# Nanobody edits against a Holliday junction resolvase

The starting design is a nanobody modelled with its framework and CDR2 lying across a hydrophobic patch on a Holliday junction resolvase, and its CDR3 reaching toward a group of arginines. All structures and outcomes here are computed, and none comes from an assay.

Target sequence: MFSNKKGYRVERKIRLMLSESGWHVIRSGGSLGEYDLIAFKRKKCVFFQVKSTSKKSLYYYGYSKPSFFGFPFLLVVDFGYGNIRILKPKKRVRSTEGEKFKEYLRKNT

Starting nanobody: QVQLQESGGGLVQAGGSLRLSCAAAGRTSSIKAYGWFRQAPGKEREFVGTMFLKDGSTYYADSVKGRFIISRDNAKNTVYLQMNSLKPEDTAVYYCAAYLRSGGGGDDQDYWGQGTQVTVSS

Co-folded model of the target and the binder:
Amino acid sequence: MFSNKKGYRVERKIRLMLSESGWHVIRSGGSLGEYDLIAFKRKKCVFFQVKSTSKKSLYYYGYSKPSFFGFPFLLVVDFGYGNIRILKPKKRVRSTEGEKFKEYLRKNT
Amino acid sequence: QVQLQESGGGLVQAGGSLRLSCAAAGRTSSIKAYGWFRQAPGKEREFVGTMFLKDGSTYYADSVKGRFIISRDNAKNTVYLQMNSLKPEDTAVYYCAAYLRSGGGGDDQDYWGQGTQVTVSS
């Protein structure tokens, strides 16, 4: 019950952060498949899977290739307390790995 | 607040062409982008392509790039998917999506049609 609300809240937060940074964002359309969001800015298109955890590590068993439909595929993990990380998918993601999501958004203006 | 109706699906031989239409009704002035997706039986819904209305930019999945073209008729609030050089692997139900700009503080909204069947025979 609470995990579903937390999942929606985190996905919505990531979507809003992307939108505020000038990305156009669309959802997967009810699929529980390999990605949650598709984001577009200028000539860039990126597929995202969004995860969250209260732990210091996330174990990820989803789609593991670095591209999807010919576009980059990235994992966005919200570890809480403002620590949101973006990286290529891997099975174990520590809260100190990857790039800070806000830095990613700033670099891709 | 937005209703979408796909049409133009049908049976076509491999190598043939087909044009799908997606007619939008309702609060169409808020639409920022149209998307095309497809779903074959037993598979996840697959991204096909999208068009952003502000600058007309388009993006296509690698599997359809160079064969499919998204275009739009502003006067009719209709987006099209021109499908050329069709392959049996293109067989699917094709869905149109419309994406509206988020209002202040509200969620972005997306609307979907009911789909149109495309069948490509070998």

Numbering is sequential along each chain rather than by an antibody scheme, and residues belong to the binder unless marked as the target's. Framework F37, E46 and F47, with T50, F52 and Y59 of CDR2, cover the target's H24, I38, F40, F47 and F69. In CDR3, Y99 rests on target I26, D107 forms salt bridges with target R12 and R15, and D110 pairs with target R27. Each step is judged against the reference, the best design so far.

Step 1. Flagging Y59→V + D108→Q: predicted to bind far more loosely than the reference. Y59 lies on target F40 and hydrogen-bonds to the backbone of target R42, while D108 in CDR3 only grazes the target. The variant has no reliable pose. Valine lacks both the ring and the hydroxyl, a plausible cause, although the lost charge may also matter.

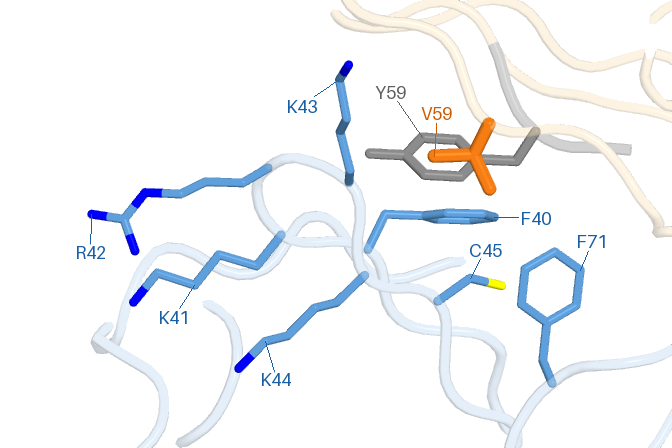
Y59→V near target F40 and R42, with the old side chain gray, the new one orange and target residues blue. Throughout, dashed lines are the polar contacts of just the one model drawn; the text follows the consensus of the predictions, so the two can differ.

Step 2. The predicted effect of F52→V + G106→A on binding is a reduction. F52 sits against target H24 and F40, and G106 in CDR3 brushes target R12. The variant cannot be placed with confidence. Valine may be too short to span the two target rings, and alanine may restrict the loop.

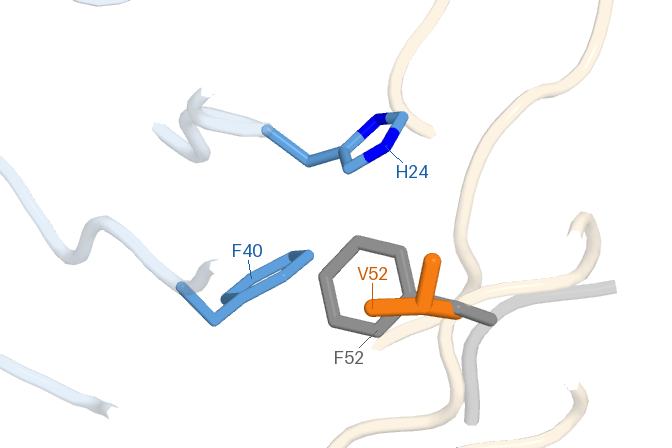
F52→V beside target H24 and F40.

Step 3. Carrying Y99→S + G105→A, the binder is predicted to be far weaker than the reference. Y99 covers target I26, and the G105 backbone hydrogen-bonds to target R12. No dependable pose results. Serine offers little surface to an isoleucine, and replacing glycine could disturb the backbone bond.

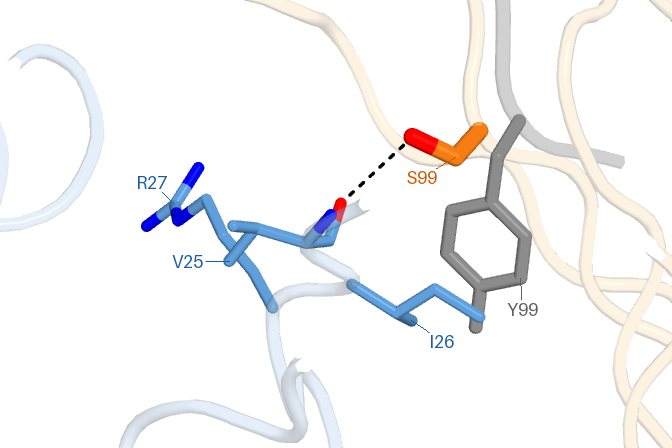
Y99→S with target V25, I26 and R27.

Step 4. Y59→F + R101→D is predicted to tighten binding, and it becomes the reference. F59 keeps the contact with target F40 but loses the hydrogen bond to target R42, so that bond appears dispensable. Position 101 in CDR3 has no stable contact before or after. The contacts do not explain the gain, though swapping a positive charge for a negative one may suit the arginine-rich surface.

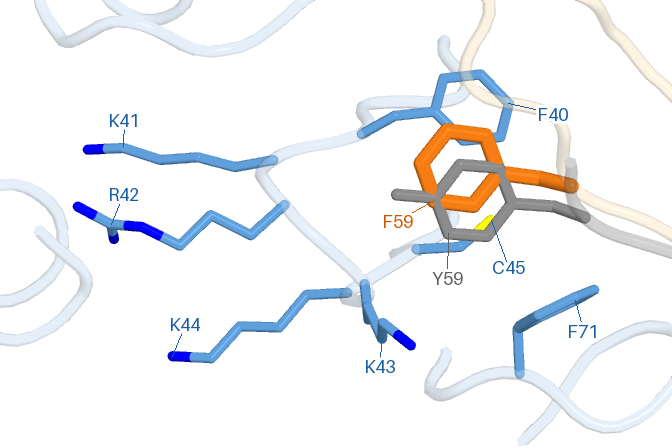
Y59→F with target F40, R42 and their neighbours.

Step 5. The modelled effect of F52→I + Y99→F is a reduction in binding. I52 still meets target H24 and F40, and F99 still meets target I26. The binder shifts, however: D107 leaves target Y8, which it touches in the reference, and D110 loses its salt bridge to target R27. Hydrophobic substitutes can evidently keep local contacts without preserving the wider fit.

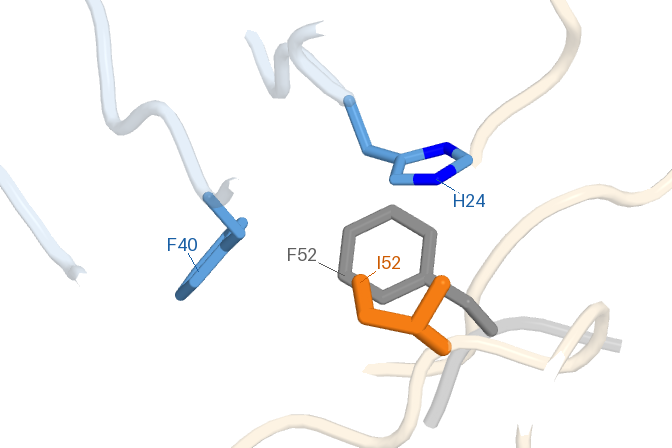
F52→I beside target H24 and F40.

Step 6. With F52→M + F59→A, predicted binding is much weaker. Both CDR2 rings contact target F40 in the reference, and F52 also touches target H24. The variant finds no convincing pose. A flexible methionine and a small alanine probably cannot replace that flat aromatic cover.

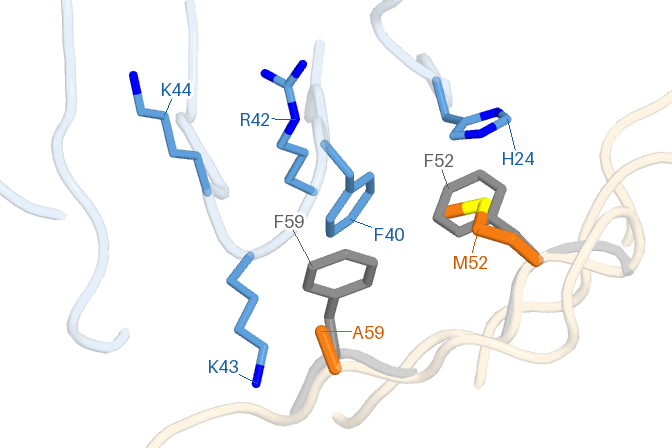
F52→M + F59→A laid onto the earlier pose, near target H24, F40 and R42.

Step 7. D107→E + D110→Y comes out far looser than the reference in prediction. D107 lies against target Y8, D110 pairs with target R27, and the variant's placement is uncertain. Glutamate conserves the charge whereas tyrosine removes it, making the lost salt bridge the likelier cause.

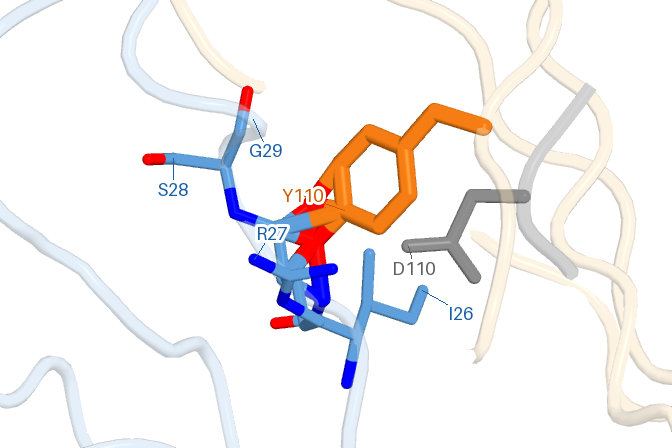
D110→Y beside target I26, R27, S28 and G29.

Step 8. The predicted effect of T50→M + F59→Q is a large reduction in binding. Both original residues touch target F40, and no trustworthy pose emerges without them. Methionine may crowd the space that threonine fills, while glutamine puts a polar amide against a hydrophobic ring.

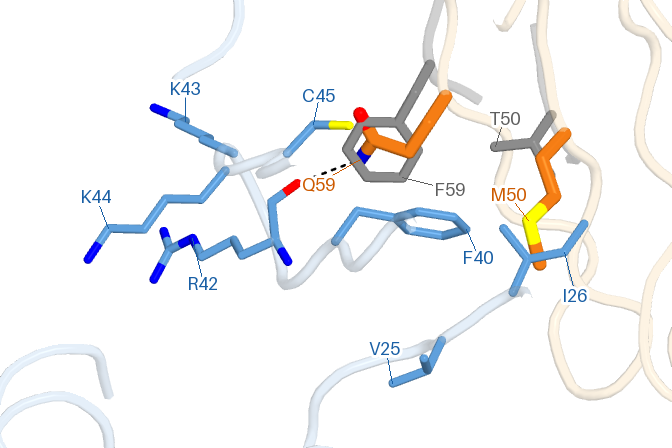
T50→M + F59→Q near target I26, F40 and R42.

Step 9. Carrying Y99→M + D107→W, the binder is expected to be much weaker. The original residues rest on target I26 and Y8 respectively, and the variant has no well-defined pose. CDR3 loses a ring at one site and trades an acid for a bulky indole at the other, and either change could be responsible.

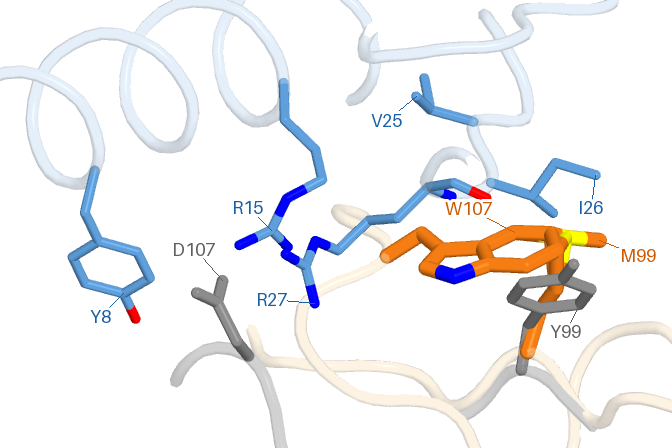
Y99→M + D107→W laid onto the earlier pose, near target Y8, R15, I26 and R27.

Step 10. Flagging K32→Y: predicted to be tighter than the reference, which it replaces. K32 in CDR1 has no lasting contact, whereas Y32 lies against target R15. F52 gains target V25, S57 gains target H24 and D62 gains target F71, while binder F47 leaves target F47. The gain belongs to this single edit, probably because it removes a positive charge near an arginine and supplies a ring for that arginine to lean on.

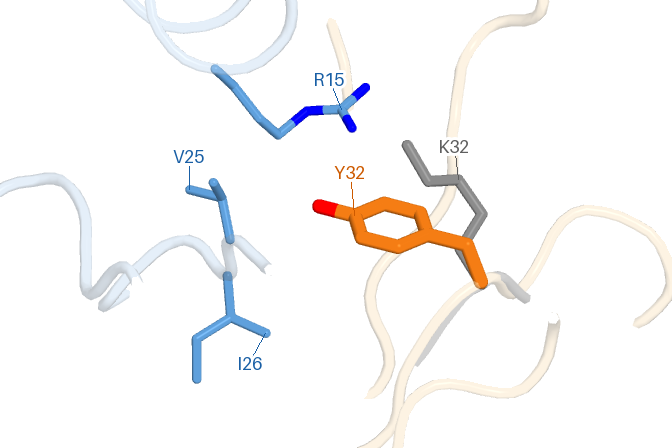
K32→Y near target R15, V25 and I26, with the old binder laid onto the new pose.

Step 11. The computed effect of L100→E + D107→E is an improvement in binding, and both edits are kept. L100 has no consistent contact, but E100 hydrogen-bonds through its backbone to target R27. E107 stays on target Y8. The D108 backbone gains a bond to target Y8, F37 reaches target G29 and E44 reaches target F69, while Y99 loses a bond to the target R27 backbone. The added negative charge may help CDR3 settle among the arginines. Glutamate at 107 is tolerated here, which points further to D110→Y in step 7.

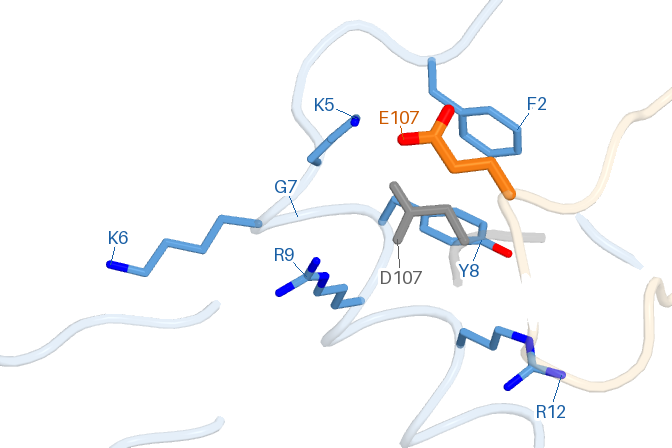
D107→E near target Y8, R9 and R12.

Step 12. Carrying F59→Y + D108→L, the binder is predicted to be weaker. Both rings at 59 contact target H24 and F40. D108, by now hydrogen-bonded to target Y8 and salt-bridged to target R12, R15 and R27, gives way to a leucine that merely rests against the last two. G105 gains a backbone bond to target R12, but contacts made by E44, binder F47 and D55 disappear. Losing the acid is the more plausible cause.

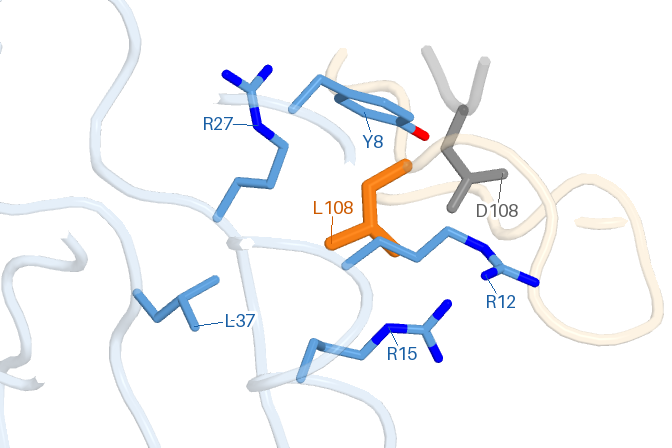
D108→L among target Y8, R12, R15 and R27.

Step 13. T50→S + F52→W is predicted to loosen binding greatly. Serine, a methyl group smaller than threonine, hardly reaches target F40. W52 keeps target H24, V25 and F40 but misses target I26. D55 loses its hydrogen bond to target H24, and framework contacts with target G29 and F69 go too. This patch seems to need a particular shape, which a larger ring does not guarantee.

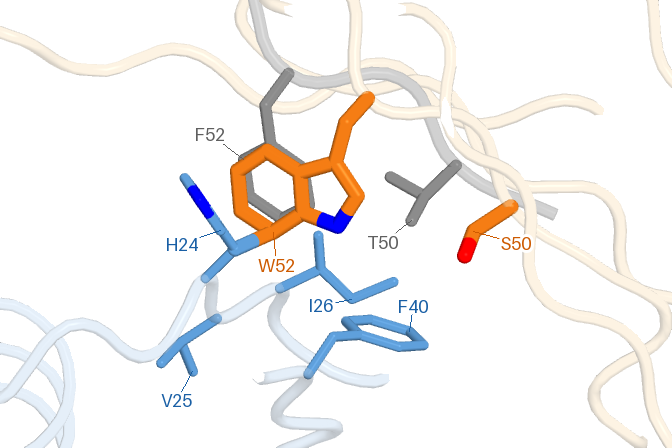
T50→S + F52→W against target H24, V25, I26 and F40.

Step 14. The modelled effect of F52→I + D110→I is a large reduction in binding. I52 retains target H24 and F40 but not V25 or I26. I110 touches target R27 but cannot form a salt bridge. The binder moves, with its F47 trading target I26 for target F47 and F69, F59 gaining target K43, and D55 losing its bond to target H24. The new contacts apparently do not compensate.

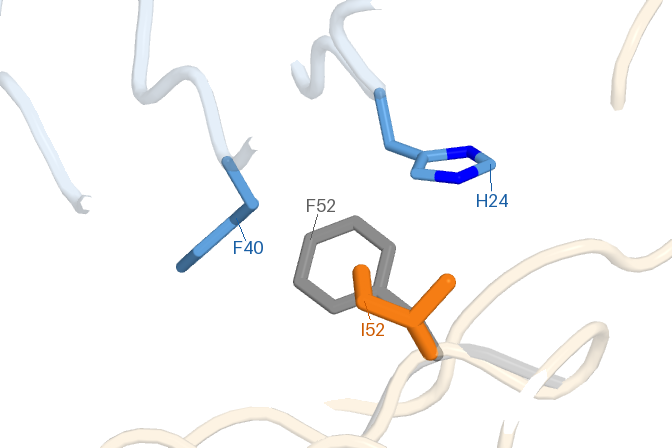
F52→I beside target H24 and F40, with the old binder laid onto the new pose.

Step 15. With T50→I + Y99→V, the binder is predicted to be far weaker. T50 touches target F40, and Y99 lies across target I26 and R27. The variant cannot be positioned reliably. Valine probably lacks the reach of tyrosine, and isoleucine may be too large at 50.

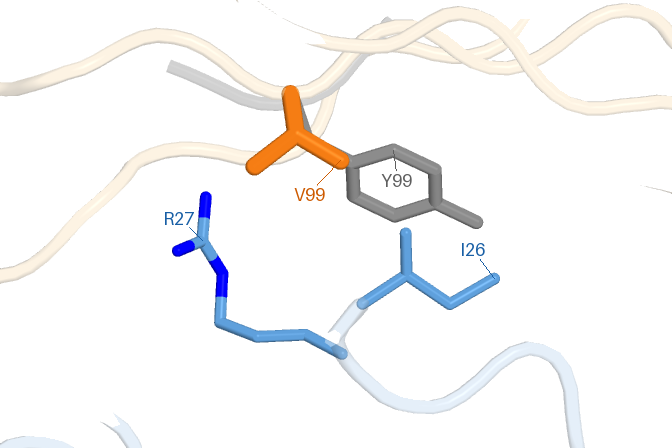
Y99→V laid onto the earlier pose, beside target I26 and R27.

Step 16. Flagging D101→W + D110→I: expected to be much looser than the reference. D101 now forms salt bridges with target R12 and R15, as D110 does with target R27. No credible pose remains with both acids replaced, consistent with charge pairing anchoring CDR3.

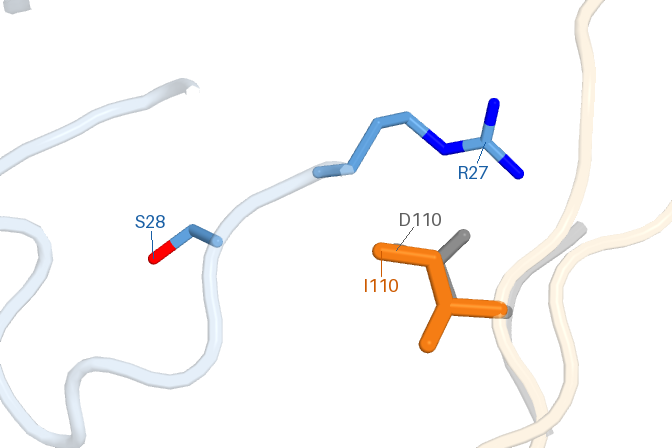
D110→I laid onto the earlier pose, beside target R27 and S28.

Step 17. The predicted effect of F52→I + Y99→F, repeated on the current reference, is a large reduction in binding. I52 gives up target V25 and I26, while F99 keeps target I26 but loses target R27. Binder F47 again moves from target I26 to target F47 and F69, and F37 and E44 lose contacts. The penalty may exceed that of step 5 because the original rings now have more to lose.

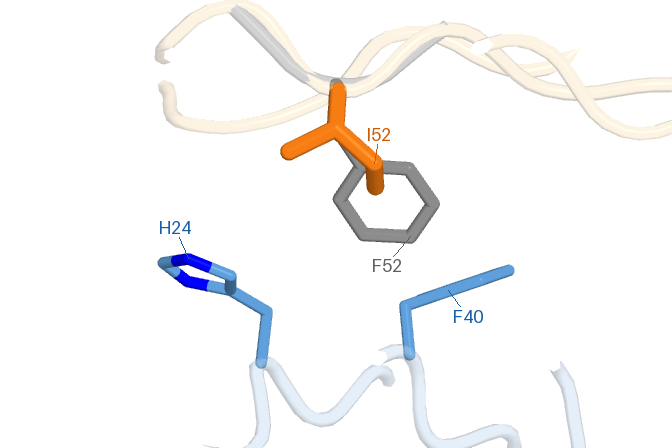
F52→I near target H24 and F40, with the old binder laid onto the new pose.

Step 18. Carrying S57→Y + G106→F, the binder is predicted to be stronger, and it becomes the reference. S57 in CDR2 touches only target H24, whereas Y57 adds target F40 and a hydrogen bond to the target R42 backbone. F59 moves from target H24 toward target K43, K44 and C45, while binder F47 loses target I26 and D62 loses target F71. Position 106 only skims target Y8 in both designs, so Y57 is the likelier contributor, though it is not tested alone.

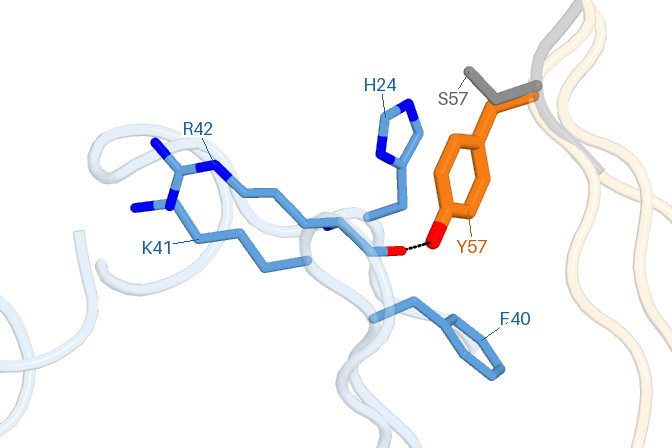
S57→Y with target H24, F40, K41 and R42.

Step 19. Y99→R is predicted to bind far more loosely than the reference. Y99 covers target I26 and R27 and again hydrogen-bonds to the latter's backbone. This edit alone leaves the binder without a reliable pose. Arginine removes the ring and probably brings repulsion from the target's arginines.

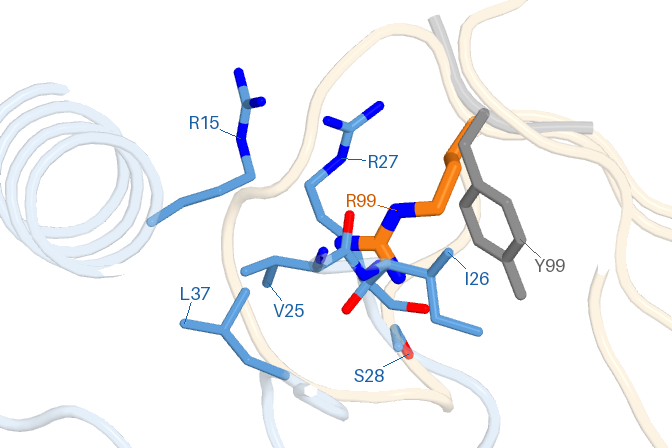
Y99→R laid onto the earlier pose, near target R15, I26 and R27.

The best design overall is that of step 18, carrying K32→Y + S57→Y + Y59→F + L100→E + R101→D + G106→F + D107→E. It has a confidently modelled interface and is predicted to bind far better than the start.

Final sequence: QVQLQESGGGLVQAGGSLRLSCAAAGRTSSIYAYGWFRQAPGKEREFVGTMFLKDGYTFYADSVKGRFIISRDNAKNTVYLQMNSLKPEDTAVYYCAAYEDSGGGFEDQDYWGQGTQVTVSS

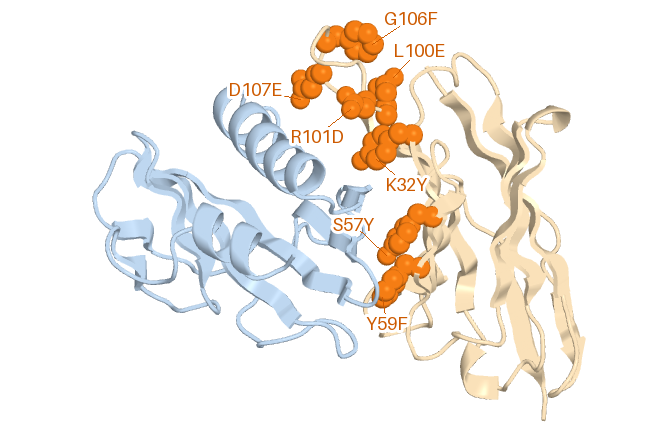
The final complex, with the target pale blue, the binder pale orange and side chains that differ from the start as orange spheres.

The predictions favor aromatic cover over the target's H24, V25, I26 and F40, supplied by F52, Y57, F59 and Y99, with compact T50 alongside and framework F37 and F47 on target I38. They also favor tyrosine over lysine at 32, where the final design hydrogen-bonds to the target V25 backbone. Facing target R12, R15 and R27, they favor an acidic CDR3: D101, D108 and D110 make the salt bridges, the E100 backbone bonds to target R27, and E107 rests on target Y8.

They disfavor positive charge near those arginines, hydrophobic replacements for the bridging acids, and non-aromatic residues at 59. Every variant that changes T50, F52 or Y99 is predicted to bind more weakly, even with another ring at 52 or 99. Only K32→Y and Y99→R are tested singly, so the other preferences are inferred from paired edits.